# A helical minibinder against a patatin-like phospholipase

An exposed phenylalanine on a target helix sat at the centre of this site, with side chains from two binder helices gathered around its ring. The target was a patatin-like phospholipase family protein, and the binder a 63-residue miniprotein.

Target sequence: MAKPRPLNLALQGGGAHGAYAWGVLDRLLESAAFEISAVTATSAGAMNAVVLADGLRRGGVPGARDALRAFWRDVSLLGLFVNPVMRLPTFETAQGWSFEPSPAYLFFDAFTRLVSPYRFNPLGFNPLREVLERHVDFAALRRFEGIGLFVNATNVRTGRGRVFHCREVTADAVMASACLPFLFQAVEIEGEAYWDGGYTGNPALWPLFYHTPVHDVLLVLLNPLEREEVPMEAAHINDRLNEISFNASLLAELRAIAFVQKLLGEGMLEEGVRPRYRPIRVHAIRADRVLDDLSVESKLDTSWGFLEGLFERGRGAAEAWLADDGRSVGREGTVDLKAFLERPMRGGGRREAEGTVPPGDKDQAGPVDPAGGAPTRP

Starting binder: SEEDEKMLKWFDYFGVESRVFYEYMKYYFGLDNIYSPEFQRLFYLYMKEFRGIDLDEFYDKYL

All structures and outcomes here were computed, and no affinity was measured.

That phenylalanine, F259, was surrounded by binder F21 and M25 from helix 2 and L42, L45, Y46 and F50 from helix 3. Helix 2 also reached target F209 and Y210, and its end lay against the target loop around R276. Each design below was built from the working design, the best so far, and compared with it.

## 1. Y28W/F50M

Y28W/F50M left predicted binding essentially unchanged. Near the end of helix 2, tryptophan kept the tyrosine's contacts with target V260, Y277 and P279 and added R278 and I280. On helix 3, methionine stayed against target R255, A258 and F259 but lost K262. Gains and losses may have cancelled in the shifted pose, and the start remained the working design.

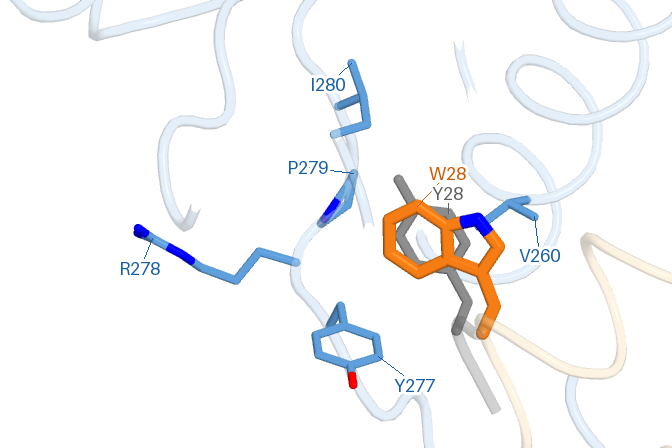
Y28W beside target V260 and Y277 to I280, with the old side chain gray, the new one orange and target residues blue. Here and below, any dashes link polar atoms that lie close in one sampled model; some don't hold up in repeat predictions, and the text doesn't count them.

## 2. Y28R/G52A

With Y28R/G52A, predicted binding was far weaker, and the binder could not be placed reliably. Y28 had rested against target V260, Y277 and P279, whereas G52, in a loop, had no consistent partner. Arginine probably suited that nonpolar patch poorly, especially with target arginines nearby, but alanine could also have strained the binder loop. Neither edit was kept.

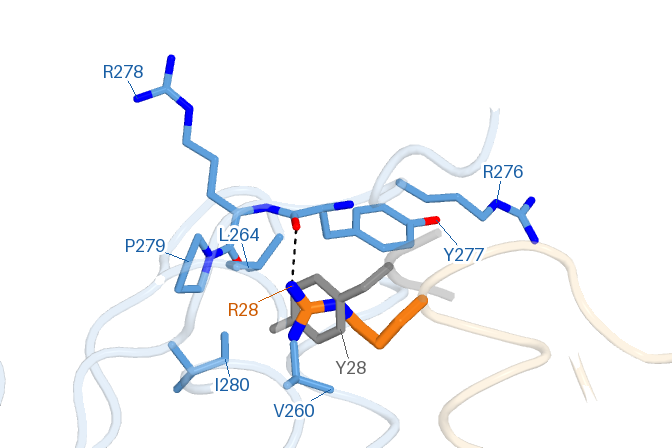
Y28R with target V260, L264 and R276 to I280.

## 3. Y27G/L45F

Y27G/L45F was predicted to strengthen binding. Glycine gave up the tyrosine's hydrogen bond to the target F209 backbone and only grazed F209, Y210, R276 and Y277. In exchange, its helix 2 neighbours gained contacts, E23 and Y24 with target W206 and Y28 with F209, as though removing bulk let the helix settle. F45 touched target F259 and M268, as leucine had. Both edits entered the working design.

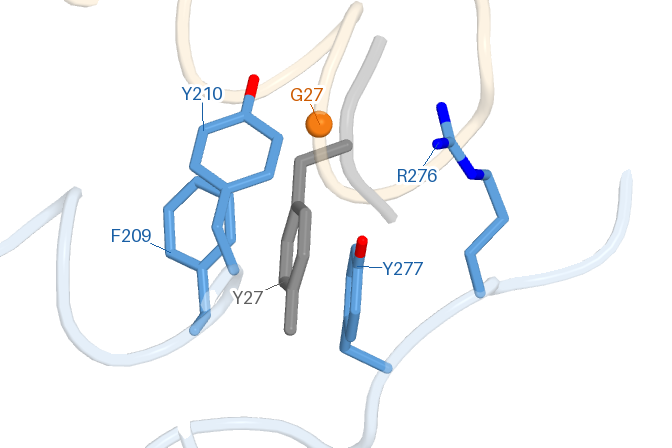
Y27G with target F209, Y210, R276 and Y277.

## 4. G27I

The modelled interface deteriorated with G27I. Isoleucine made contact with target Y210 and Y277, but the pose moved, and binder E23 lost both W206 and its hydrogen bond to Y210. Binder E49 also left target K262. The branched side chain seemed to act as a wedge, and glycine stayed.

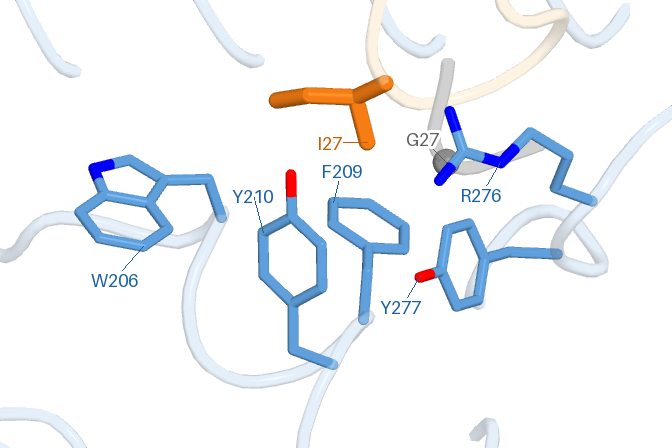
G27I among target W206, F209, Y210 and Y277.

## 5. K26F/E38D/Y59F

K26F/E38D/Y59F was expected to reduce affinity sharply and was dropped. Previously, the K26 backbone had hydrogen-bonded to target R276, E38 had bonded to the backbone of target E270, and Y59 on helix 4 had touched target R377. The shorter aspartate may have fallen short of its partner, but no trustworthy pose emerged, and the edits could not be separated.

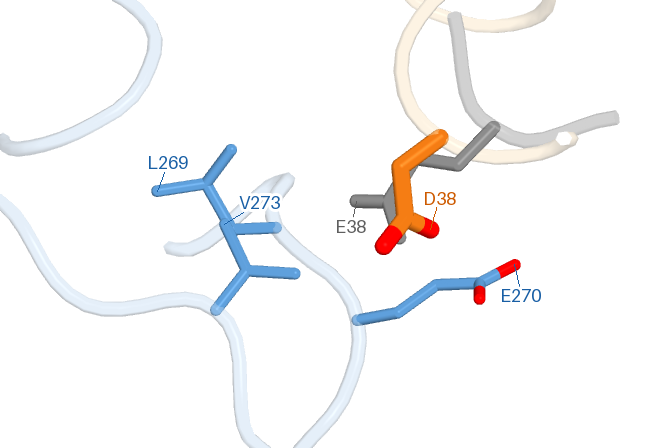
E38D laid onto the earlier design's pose, near target L269, E270 and V273.

## 6. V16A

V16A came out about level by the score. The helix 2 valine had only brushed target S249, and alanine had no regular partner, consistent with a peripheral position. Elsewhere, binder E23 lost its contacts while E17 and L31 picked up target A252 and V273, respectively. The working design retained valine.

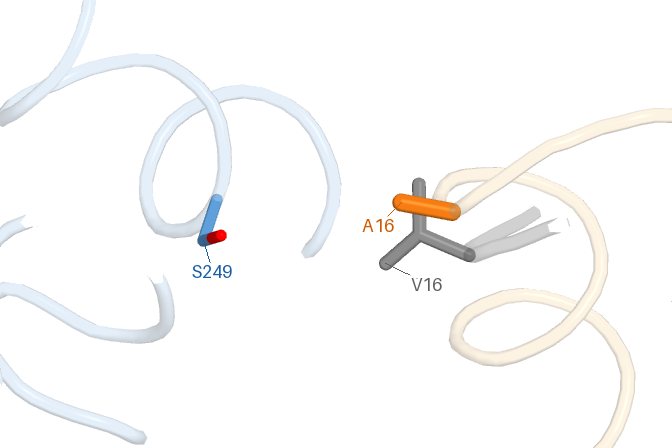
V16A beside target S249.

## 7. F45L

Predicted binding was stronger with F45L, which was carried forward. Both side chains met target F259 and M268, so the contacts did not explain the difference, though leucine may have fitted more comfortably. The working design now differed from the start only by Y27G, which tied the gain in design 3 to the glycine.

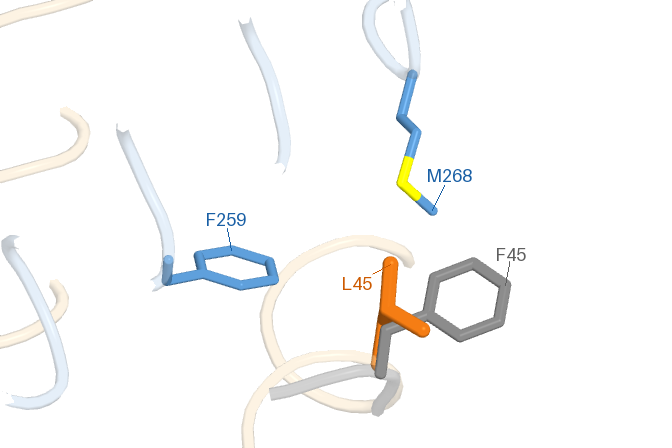
F45L against target F259 and M268.

## 8. L42R/L45K

L42R/L45K was far inferior by the score and gave no dependable pose. These helix 3 leucines had together covered target F259, L263 and M268. Burying charged groups against such a greasy surface would cost them their water with little in return, the likely reason for the drop. Both leucines stayed.

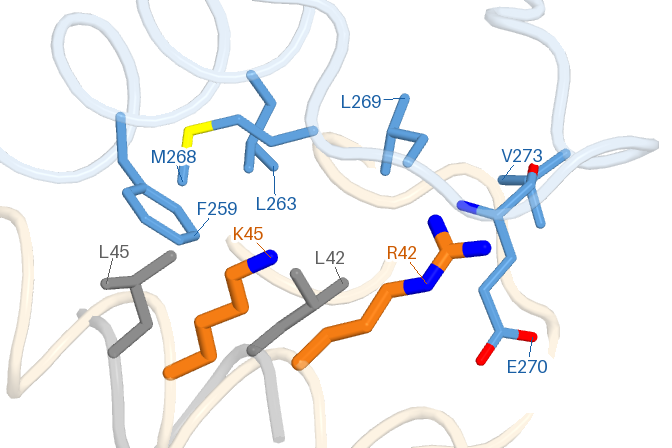
L42R/L45K laid onto the earlier design's pose, with target F259, L263 and M268.

## 9. E23L/G27Y

E23L/G27Y was predicted to weaken binding and was set aside. Tyrosine recovered its hydrogen bond to the target F209 backbone and its aromatic contacts, but the pose changed and binder Y28 lost F209. L23 still touched target W206, though it could bond to Y210 only through its backbone. This fitted a penalty for bulk at position 27, but losing the glutamate may also have mattered.

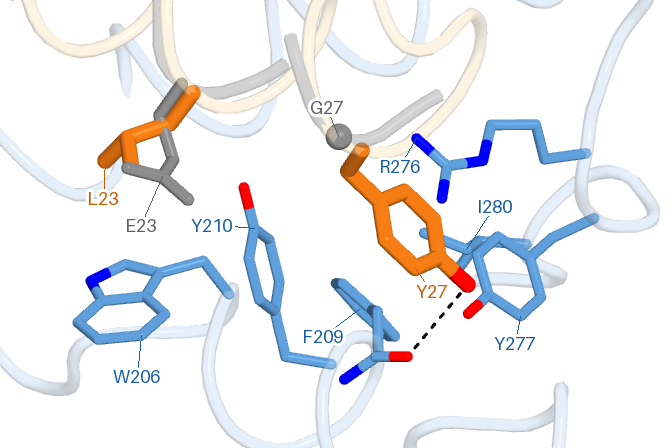
E23L/G27Y with target W206, F209, Y210 and Y277.

## 10. Y24S/E38H/F58S

Under Y24S/E38H/F58S, the modelled interface deteriorated severely. Y24 had spanned target W206, F209, A256 and I257 and hydrogen-bonded to E253, whereas serine scarcely reached A256. H38 preserved the bond to the target E270 backbone, and S58 on helix 4 lost target A374. The space vacated by Y24 was the likeliest cause, although this design did not isolate it. None of the edits was kept.

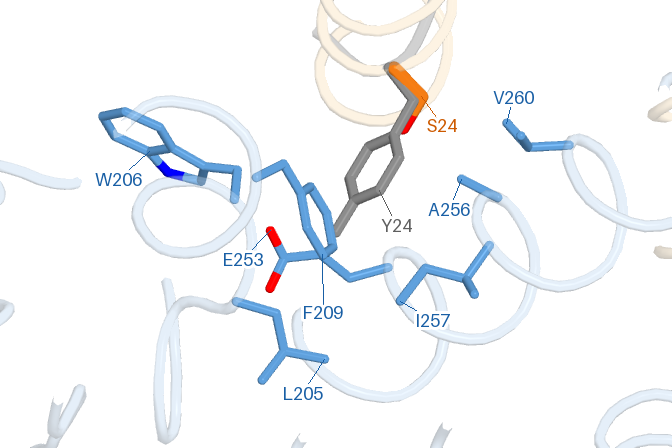
Y24S facing target W206, F209, E253, A256 and I257.

## 11. D4N/Y44R/M47F

D4N/Y44R/M47F was expected to enhance affinity and became the working design. Position 4 on helix 1 and positions 44 and 47 on helix 3 made no persistent target contact before or after. The pose adjusted, however, with binder Y46 gaining a hydrogen bond to target R255 and F50 meeting K262. The benefit was presumably indirect, through the binder's own packing or charge, and could not be assigned to any one edit.

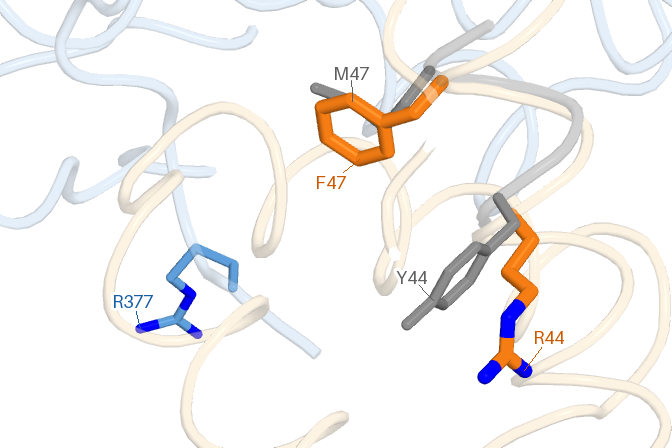
Y44R/M47F with target R377.

## 12. G27A/R41Y/E49Y

Predicted binding was much weaker for G27A/R41Y/E49Y, which was not adopted. On helix 3, Y41 touched target E270 but lacked the arginine's hydrogen bond to the M268 backbone, and Y49 stayed against target K262 without the salt bridge. A27 reached target Y210 while binder E23 lost W206, echoing design 4. Lost polar pairings, crowding at position 27, or both could have been responsible.

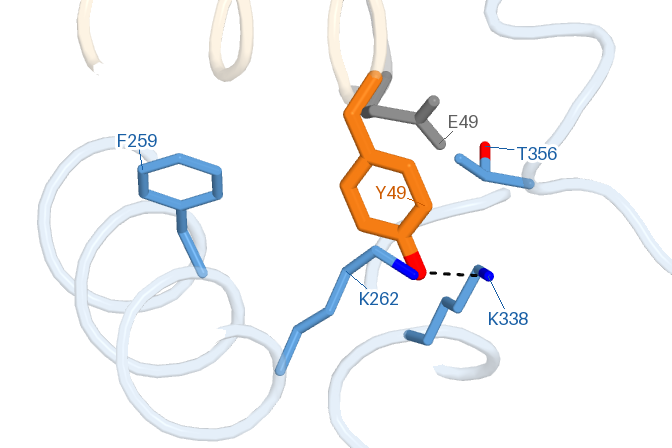
E49Y near target F259 and K262.

## 13. E23P/L45Y

E23P/L45Y was predicted to weaken binding greatly, and the working design stood. Proline lost the glutamate's packing against target W206 and Y210 and, lacking a backbone NH, may have distorted helix 2. Y45 kept target F259 and M268 and added K262 and a hydrogen bond to E266. Those additions did not rescue the design, and a ring at position 45 had already trailed leucine.

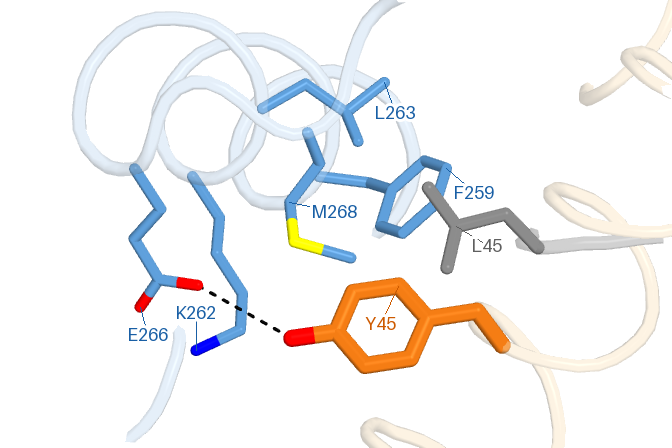
L45Y with target F259, K262, E266 and M268.

## 14. R51K

R51K made no appreciable difference to predicted binding. At the end of helix 3, lysine lay against target R255 just as arginine had, leaving like charges close together. The pose moved and binder Y46 lost its hydrogen bond to R255, suggesting that this bond alone counted for little. Arginine was retained.

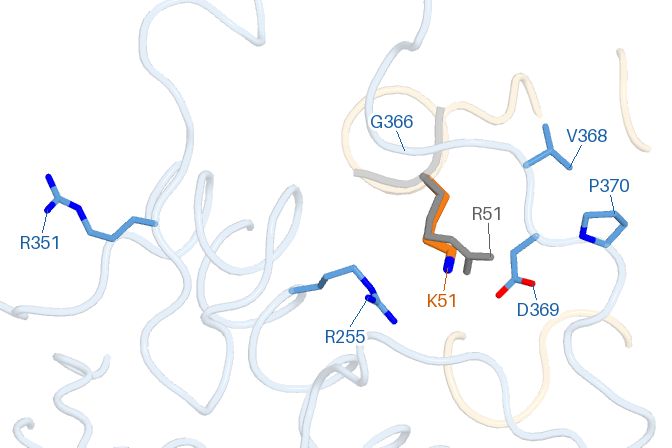
R51K beside target R255.

## 15. Y24V

Y24V was far inferior by the score and was discarded. Valine still touched target F209 and A256 but lost W206, I257 and the hydrogen bond to E253. As the binder shifted, M25 left target L263 and Y28 lost its bond to the R278 backbone. This single edit supported the reading of design 10, that the site favoured the tyrosine's reach, though it did not separate the ring's contribution from the hydroxyl's.

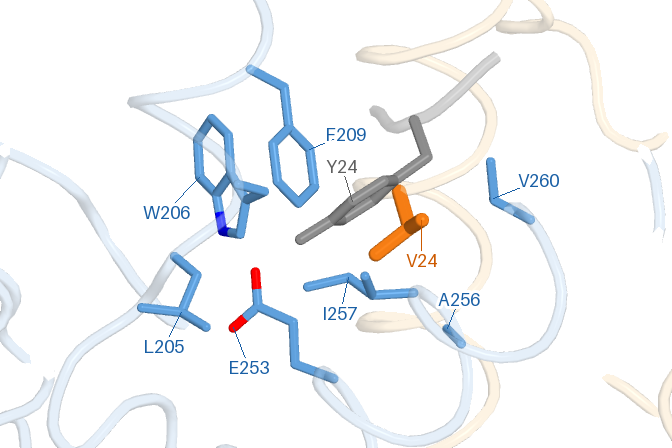
Y24V facing target W206, F209, E253, A256 and I257.

## The final design and what the target wanted

The best overall was design 11, which carried D4N/Y27G/Y44R/M47F relative to the start and had far stronger predicted binding.

Final binder: SEENEKMLKWFDYFGVESRVFYEYMKGYFGLDNIYSPEFQRLFRLYFKEFRGIDLDEFYDKYL

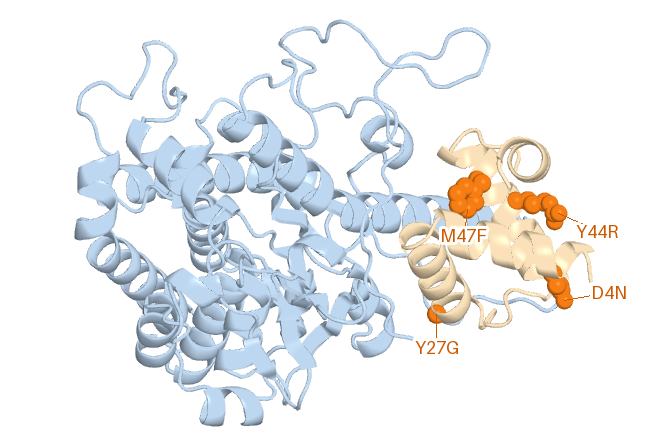
The final complex, with the target pale blue, the binder pale orange and side chains that differ from the start as orange spheres.

The predictions favoured a nonpolar cover over target F259, L263 and M268, supplied by binder F21, M25, F29, L42, L45, Y46 and F50. Leucine was preferred to phenylalanine at position 45, and charging 42 and 45 together was very costly. On helix 2, the clearest preferences were for tyrosine at 24, reaching from target W206 to E253, and glycine at 27, apparently leaving its neighbours room. Position 28 appeared to accept tyrosine or tryptophan.

Around this core, the best model paired binder E17 with target R255, E23 with Y210, E49 with K262, and E38 and R41 with the backbone of E270 and M268, respectively, though none of these binder residues was edited alone. The predictions argued against shrinking Y24 or adding bulk at 27 and, less directly, against arginine at 28, proline within helix 2 or trading the polar rim for aromatic rings.